# Designing an antibody against FliT

The target is the flagellar protein FliT from Larsenimonas: MNANVTPRACYQALHKTTEALLSAAREGRFEELTERQQAYQRAFDRVAAIDTALGEADKQFEGKDELIRDVLAMNSELTRLIKEARTSLDKDTAGQQRTDKARLAYLSQSS

The starting Fv, numbered sequentially along each chain: VH: EVQLLESGGGLVQPGGSLRLSCAASGFTPGTLVESWVRQAPGKGLEWVSAIVGFSGSRYYADSVKGRFTISRDNSKNTLYLQMNSLRAEDTAVYYCAKKDLFDYYWGQGTLVTVSS VL: DIQMTQSPSSLSASVGDRVTITCRASQSISKELNWYQQKPGKAPKLLIYAASSLESGVPSRFSGSGSGTDFTLTISSLQPEDFATYYCQQARYPFELTFGQGTKVEIK

Computed backbone of the complex, before any changes:
């Protein structure tokens, strides 16, 4: 089905990868955040590429604006959760939590 | 540390043109939204224009449509605002703003004065 | 276009006061509303996003609530550093990130 990649499919992948990243942040599963952010970034780049490659009529689809707004709203919550996690981890000296702090800092630089 | 630095402001006569630049350090392609926001002397914040990072869609306030053009050069990590047919009411401090996955960032602003 | 209306346009308050600022959107923006603080000569600083989510590093005396068209920013106990102008901003329509006219909070 990759031979039939559409704007809708690219945007849906961005939505799903954003949801997955948000889910991991909500559950405090920081060991998953790096891989999920990379999947999100790949989906982001694919959306940007297909949007550049297509004319205006060809890149439109029903529900596009709603999907964009959902992604932006999820990013707002994700930003809050990551920031709160950094603050909490700064107060802790456990080895695993120091590793999680490094993962969160890495995410900031890779964005 | 993420920093935004606006430049290109100055004094210009009505009908003139200016191009504003916003150089970003520490940013990469993949920014969610980049925006221009202005503030006239003693007035509130007014959104001017935006570009959505993953869609490349460009948006303008009604007051500037047809006169202003937002653009981005990813190789230079720089946002631009081309301002044509300037009017006295365009006099303001112009800020660039950026949202990525982690934060909102604002530049320090650059002053544009449109005066006869 | 979405119009954002803040109330009041200005208010005077003393340190320790509870301050409430309201923002109304001309049509529903769900929970997609931000609040900013701006001090003279400085760029705006994000306080609250998604109507009620507190930005990191922002004191817990700030809170936000609301959904749809009506939103509230509350400062539970005003501090000297909180005298500033506050703006709401709608973010439901990513191509039209409009602001309220601002609320100036002054020393009584």
């Amino acid at each position: 089905m990759n031979a039939n990649v559409t704007p809708r499919a690219c945007y849906q992948a961005l939505h799903k990868t954003t949801e997955a990243l948000l889910s991991a942040a909500r559950e405090g599963r920081f060991e998953e955040l790096t891989e999920r952010q990379q999947a999100y970034q790949r989906a982001f780049d694919r959306v940007a590429a297909i949007d550049t490659a297509l004319g205006e009529a060809d890149k439109q689809f029903e529900g596009k604006d709603e999907l964009i707004r959902d992604v932006l709203a999820m990013n707002s919550e994700l930003t809050r959760l990551i920031k709160e996690a950094r603050t909490s981890l700064d107060k802790d000296t456990a080895g695993q939590q120091r590793t999680d702090k490094a993962r969160l800092a890495y995410l900031s630089q890779s964005s | 540390e993420v920093q935004l630095l606006e430049s290109g402001g100055g004094l210009v006569q009505p009908g003139g043109s200016l191009r504003l630049s916003c150089a970003a350090s520490g940013f990469t392609p993949g920014t969610l939204v980049e925006s221009w926001v202005r503030q006239a002397p003693g007035k509130g914040l007014e959104w001017v224009s935006a570009i959505v990072g993953f869609s490349g869609s460009r948006y303008y306030a009604d007051s500037v449509k047809g006169r202003f053009t937002i653009s981005r050069d990813n190789s230079k990590n720089t946002l631009y605002l081309q301002m044509n047919s300037l009017r006295a009411e365009d006099t303001a401090v112009y800020y660039c703003a950026k949202k990525d996955l982690f934060d909102y960032y604002w530049g320090q602003g650059t002053l544009v004065t449109v005066s006869s | 276009d979405i119009q954002m209306t803040q109330s009041p346009s200005s208010l005077s308050a003393s340190v320790g006061d509870r301050v409430t600022i309201t923002c109304r959107a001309s049509q529903s923006i769900s929970k997609e509303l931000n609040w900013y603080q701006q001090k003279p000569g400085k760029a705006p600083k994000l306080l609250i996003y998604a109507a009620s989510s507190l930005e990191s590093g922002v004191p817990s005396r700030f809170s936000g609530s609301g959904s749809g068209t009506d939103f509230t920013l509350t400062i539970s106990s005003l501090q000297p550093e909180d005298f500033a102008t506050y703006y709401c901003q709608q973010a439901r329509y990513p191509f039209e990130l409009t602001f309220g006219q601002g609320t100036k909070v002054e020393i009584k």

All structures and effects described here come from computation, and none has been measured experimentally.

## Around the VH loops

Q: VH Gly53 has no steady contact with FliT. What does phenylalanine do in its place?

A: It is predicted to be harmless but no help, so the starting design remains the baseline. The ring meets FliT's Phe44, while VH Phe102 loses FliT's Ser108 and Ser111. Gains and losses may cancel.

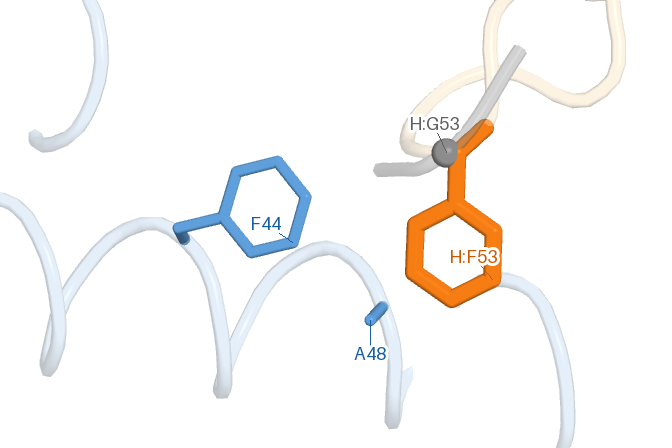
Phenylalanine in place of VH Gly53 beside FliT's Phe44 and Ala48, with the old residue gray, the new orange and the target blue. Dashes in these pictures mark polar contacts in a single prediction; the text follows the consensus of the predictions, so the two can differ.

Q: VH Thr31 grazes FliT's Phe44, and VH Asp103 forms a salt bridge with FliT's Lys83. What about arginine in place of Thr31 and glutamine in place of Asp103?

A: The calculation disfavors the pair, which is dropped. Both newcomers only brush the target, the salt bridge disappears, and VH Leu32 leaves FliT's Leu72. Either substitution could be responsible.

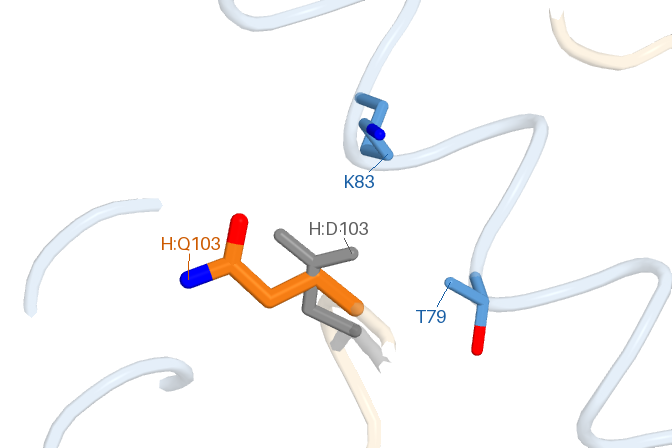
Glutamine in place of VH Asp103, with FliT's Thr79 and Lys83.

## CDR-L1, CDR-L2 and the VH loops

Q: VL Glu32 makes no consistent contact. How does arginine fare in its place?

A: This variant is predicted to destabilize the complex and is discarded. Arginine just reaches FliT's Ala73, and VH Phe102 loses FliT's Ser111. These small shifts explain little.

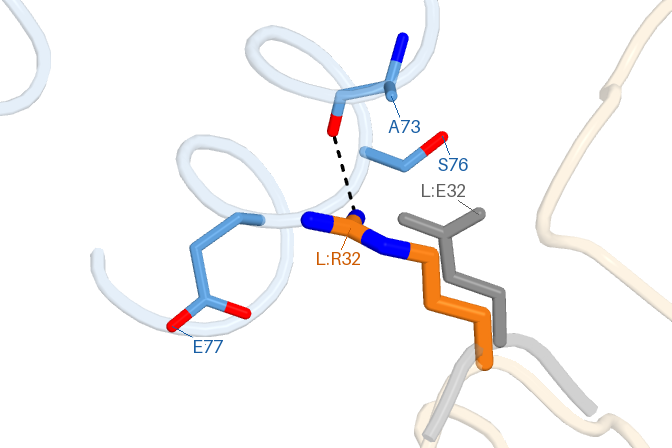
Arginine in place of VL Glu32 near FliT's Ala73, Ser76 and Glu77, with the old binder overlaid on the new pose.

Q: VH Gly30 skims FliT's Gln41 and Phe44, while VL Glu55 pairs with FliT's Lys83. What follows from glutamine in place of Gly30 and valine in place of Glu55?

A: The predicted effect is neutral, and the baseline stays. Glutamine hydrogen-bonds to FliT's Gln41, while valine has no steady partner. Either the lost salt bridge matters little or new contacts offset it.

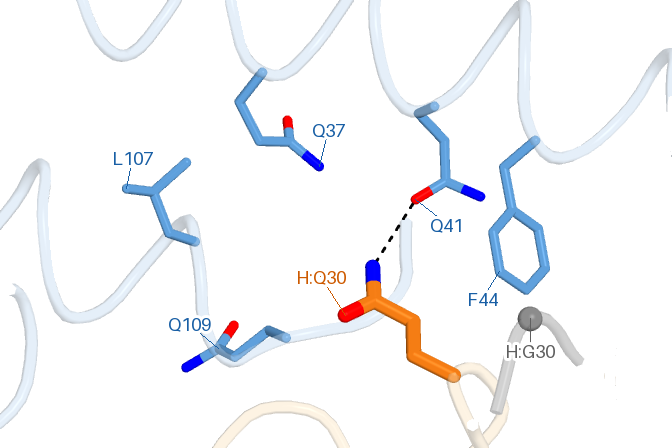
Glutamine in place of VH Gly30, with FliT's Gln37, Gln41 and Phe44.

## CDR-H1, CDR-H3 and a CDR-L2 position

Q: VH Leu32 rests against FliT's Leu72 and Asn75, and VH Asp100 lightly touches FliT's Thr79. What about phenylalanine in place of Leu32 and tyrosine in place of Asp100?

A: Together they are predicted to be harmful, and neither is kept. Phenylalanine adds FliT's Phe44, tyrosine finds no partner, and VH Leu101 loses its backbone hydrogen bond to FliT's Thr79. The added bulk may displace CDR-H3.

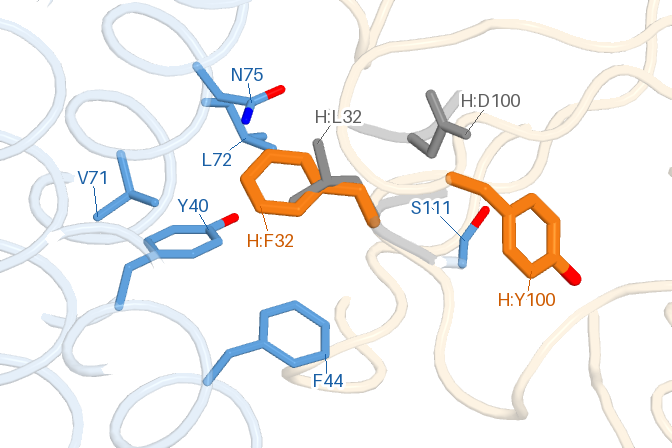
Phenylalanine in place of VH Leu32 and tyrosine in place of VH Asp100, with FliT's Phe44, Leu72 and Asn75.

Q: VH Leu101 lies against FliT's Asn75 and Leu78, its backbone bonded to Thr79, while VL Leu54 has no steady contact. What about phenylalanine in place of Leu101 and methionine in place of Leu54?

A: The calculation favors this variant, which becomes the baseline. Phenylalanine keeps the backbone bond and meets FliT's Tyr40, Leu78 and Ser111, while methionine stays off the target. A larger ring plausibly fills this greasy patch better, though the substitutions are not tested separately.

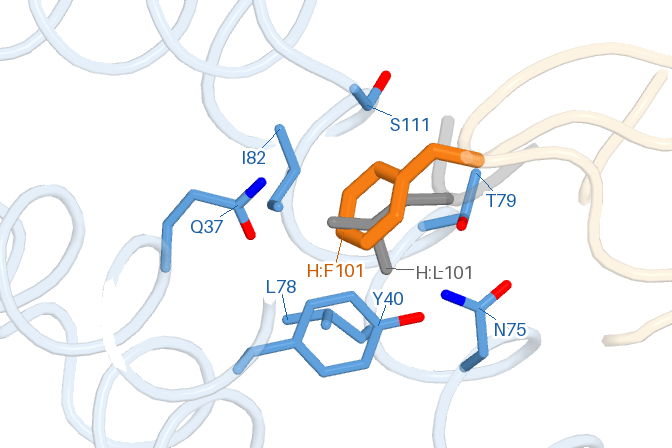
Phenylalanine in place of VH Leu101, with FliT's Tyr40, Leu78, Thr79 and Ser111.

## The tip of CDR-H2

Q: VH Phe54 nestles among FliT's Tyr11, Leu14, Phe44, Val47, Ile68, Val71 and Leu72. What does tryptophan do in its place?

A: It is predicted to be harmful, so phenylalanine stays. Tryptophan keeps these neighbors except Val47, and its broader ring may fit the hydrophobic pocket less snugly.

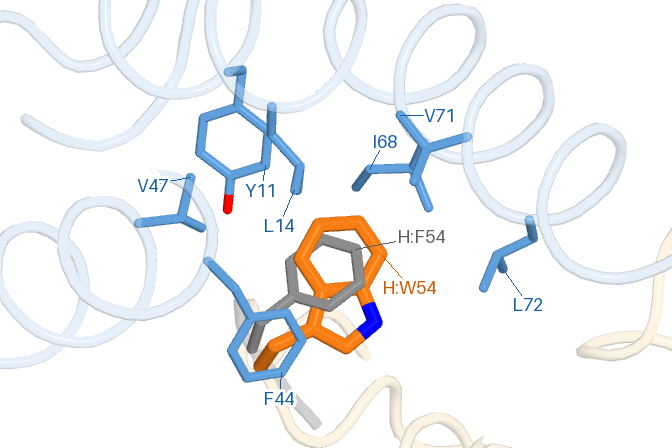
Tryptophan in place of VH Phe54, among FliT's Tyr11, Phe44, Val47 and Leu72.

Q: And tyrosine in place of VH Phe54, in the same pocket?

A: The calculation strongly disfavors it, and the baseline holds. Contact with FliT's Ile68, Val71 and Leu72 disappears. Burying a hydroxyl among nonpolar side chains is costly, which probably shifts the ring.

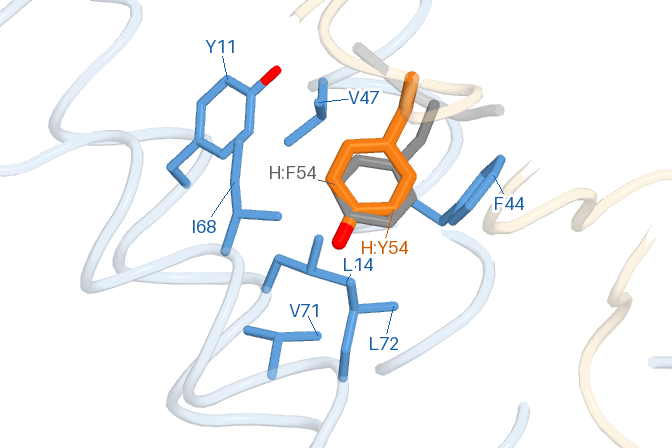
Tyrosine in place of VH Phe54, with FliT's Tyr11, Ile68, Val71 and Leu72.

## CDR-L1

Q: In the current baseline, VL Glu32 forms a salt bridge with FliT's Arg80. What does arginine in place of Glu32 do now?

A: Destabilization is again predicted, and glutamate stays. Arginine loses the bridge and only grazes FliT's Ala73. Positive charge near Arg80 may be unwelcome, which could also explain the earlier result.

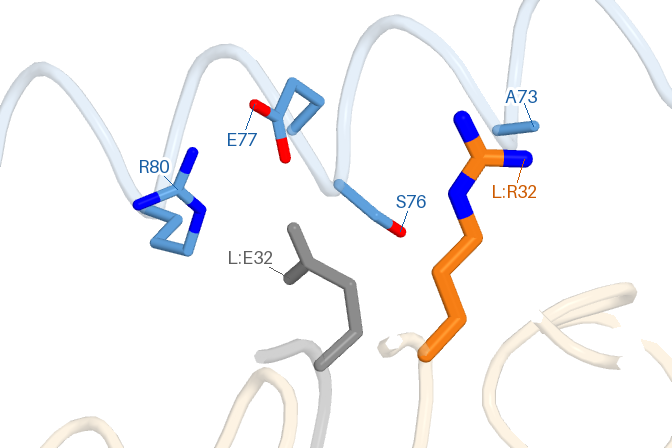
Arginine in place of VL Glu32, with FliT's Ala73, Glu77 and Arg80.

## CDR-H2 and CDR-H3

Q: VH Gly56 brushes FliT's Asp51, and VH Phe101 contacts FliT's Tyr40, Leu78 and Ser111. What about methionine in place of Gly56 and valine in place of Phe101?

A: The pair is disfavored by the calculation and set aside. Methionine makes no steady contact, and valine keeps Ser111 and the backbone bond to FliT's Thr79 but loses Tyr40 and Leu78. Valine is probably too short, although replacing a flexible glycine could also cost something.

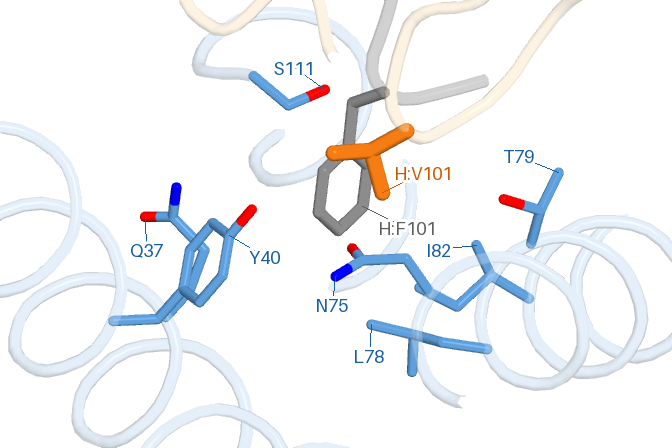
Valine in place of VH Phe101, with FliT's Tyr40, Leu78 and Thr79.

Q: VH Val52 touches FliT's Ile68, which also lines the pocket holding VH Phe54. What about leucine in place of Val52 with tyrosine in place of Phe54?

A: This is predicted to be very harmful and is dropped. Both residues reach Ile68, but tyrosine still misses FliT's Val71 and Leu72. Since tyrosine alone is strongly disfavored, it is the likely cause.

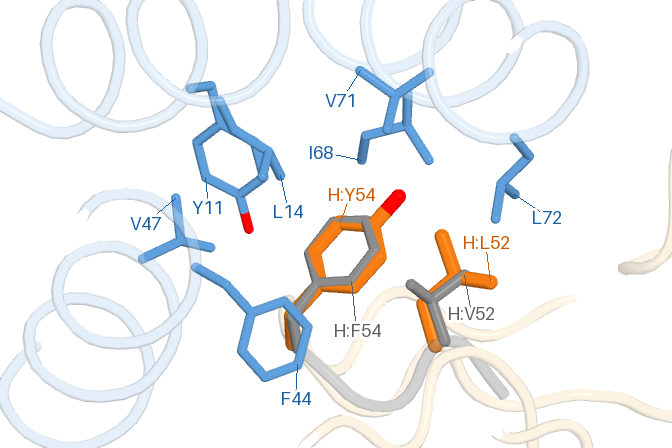
Leucine in place of VH Val52 and tyrosine in place of VH Phe54, with FliT's Ile68, Val71 and Leu72.

Q: VH Phe102 spans FliT's Thr79, Ile82, Lys83, Leu107, Ser108 and Ser111, with a backbone hydrogen bond to Lys83. How does isoleucine fare in its place?

A: Isoleucine is predicted to stabilize the complex and joins the baseline. It retains only Thr79, Ile82 and Ser108, and VH Asp103 loses its salt bridge. However, VH Phe101 now reaches FliT's Leu21 and Gln37, and VH Lys99 hydrogen-bonds to Thr79. The smaller side chain may let the whole loop settle better.

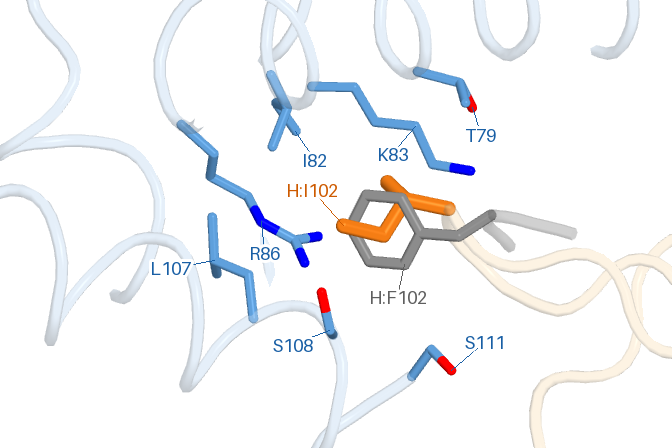
Isoleucine in place of VH Phe102, with FliT's Thr79, Ile82, Lys83 and Ser108.

## CDR-H1 and the base of CDR-H3

Q: VH Leu32 now contacts FliT's Phe44, Leu72 and Asn75, while VH Asp103 skims FliT's Lys83 and Ser108. What about phenylalanine in place of Leu32 and threonine in place of Asp103?

A: Marked destabilization is predicted, so neither is kept. The ring trades Phe44 for FliT's Tyr40, threonine only grazes Lys83, and VH Phe101 loses FliT's Gln37. The two rings may crowd each other, but the loss of aspartate could matter too.

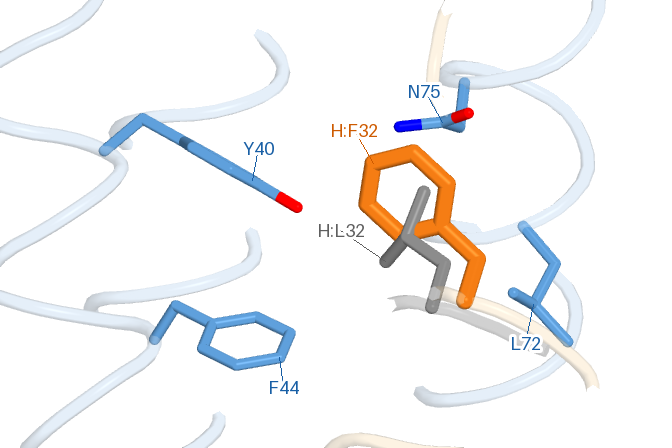
Phenylalanine in place of VH Leu32, with FliT's Tyr40, Phe44, Leu72 and Asn75.

Q: VH Gly30 now makes a backbone-to-backbone hydrogen bond with FliT's Ser111. What does leucine do in its place?

A: The calculation sees little difference, and glycine stays. Leucine settles against FliT's Tyr40, Gln41 and Phe44, perhaps just making up for the lost bond.

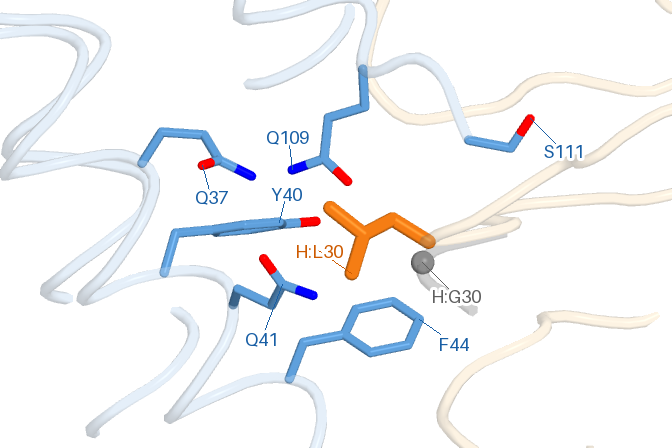
Leucine in place of VH Gly30, with FliT's Tyr40, Gln41, Phe44 and Ser111.

## CDR-L2 and CDR-L3

Q: VL Ser53 lightly touches FliT's Glu84. What about asparagine in its place?

A: It is predicted to be harmless, leaving the baseline unchanged. Asparagine leans on Glu84 and hydrogen-bonds to it, but such a bond may gain little over bonding to water.

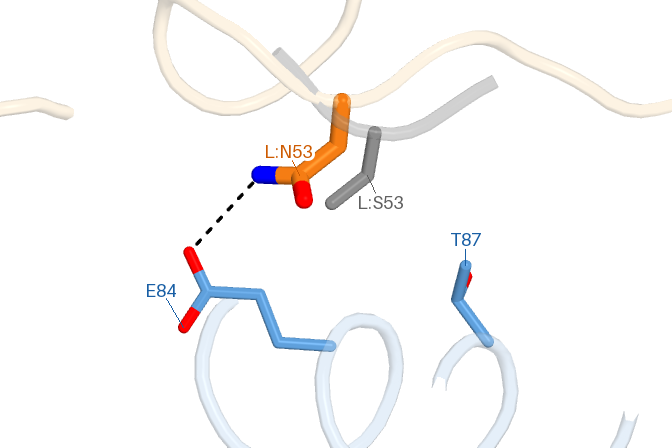
Asparagine in place of VL Ser53, with FliT's Glu84 and Thr87.

Q: VL Ser53 grazes FliT's Glu84, and VL Phe95 lies against FliT's Arg69 and Leu72. What happens with isoleucine in place of each?

A: The combination is predicted to be helpful and becomes the baseline. VL Ile53 rests on Glu84, VL Ile95 keeps the ring's partners, and VL Ser30 gains a hydrogen bond to FliT's Arg80, although VH Phe54 loses FliT's Val71. VL may sit better overall, but neither substitution can be credited alone.

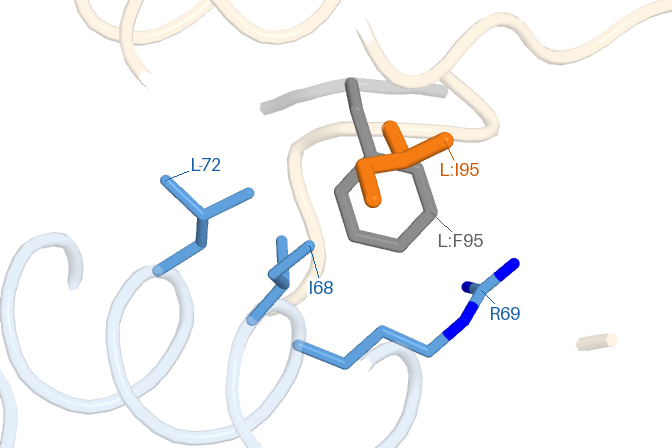
Isoleucine in place of VL Phe95, with FliT's Ile68, Arg69 and Leu72.

## CDR-H3

Q: VH Lys99 hydrogen-bonds to FliT's Asn75 and Thr79, and VH Phe101 contacts FliT's Leu21, Gln37, Tyr40, Leu78 and Leu107. What about tyrosine in place of Lys99 and leucine in place of Phe101?

A: The calculation disfavors this variant, and it is not kept. Tyrosine bonds to Thr79 and the Asn75 backbone, but leucine gives up the ring's packing partners for FliT's Ser111. Emptying that patch is a plausible cause, though tyrosine may contribute.

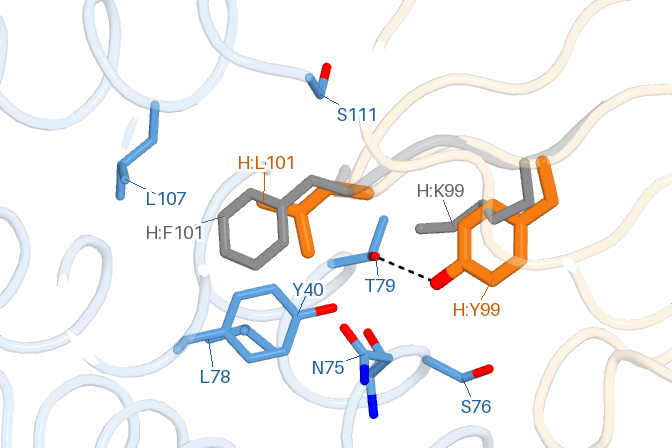
Tyrosine in place of VH Lys99 and leucine in place of VH Phe101, with FliT's Tyr40, Asn75, Leu78 and Thr79.

## The whole interface

The best design carries VH Phe101 and Ile102 with VL Ile53, Met54 and Ile95. The calculation strongly favors it over the start and models its interface with confidence.

Its sequence: VH: EVQLLESGGGLVQPGGSLRLSCAASGFTPGTLVESWVRQAPGKGLEWVSAIVGFSGSRYYADSVKGRFTISRDNSKNTLYLQMNSLRAEDTAVYYCAKKDFIDYYWGQGTLVTVSS VL: DIQMTQSPSSLSASVGDRVTITCRASQSISKELNWYQQKPGKAPKLLIYAASIMESGVPSRFSGSGSGTDFTLTISSLQPEDFATYYCQQARYPIELTFGQGTKVEIK

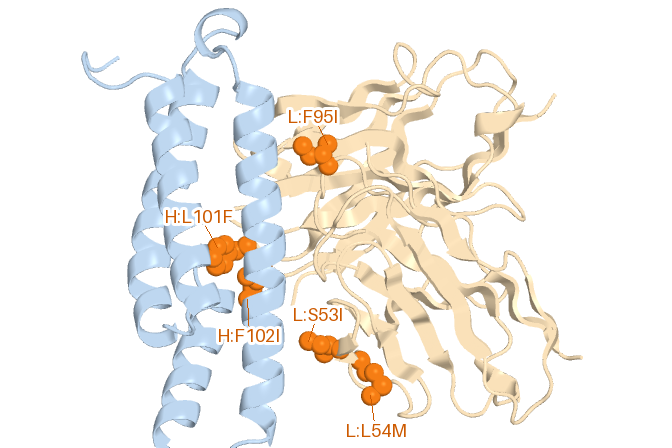
The final complex, with FliT pale blue, the antibody pale orange and the substituted side chains as orange spheres.

The predictions favor two aromatic anchors: VH Phe54 in the pocket of FliT's Tyr11, Leu14, Phe44, Val47 and Ile68, and VH Phe101 against FliT's Leu21, Tyr40 and Leu78. Around them, the favored designs use aliphatic side chains, with VH Ile102 on FliT's Ile82, and VH Leu32 and VL Ile95 on FliT's Leu72. Polar support comes from VH Lys99 at FliT's Asn75 and Thr79, and from VL Glu32 and Glu96 opposite FliT's Arg80 and Arg69.

The predictions argue against tryptophan and especially tyrosine at VH position 54, and against arginine at VL position 32. Smaller residues at VH 101, phenylalanine at VH 32 and replacements for VH Asp103 also look unfavorable, though only paired substitutions support this. Extra contacts at VH 30 or 53 bring no clear predicted gain.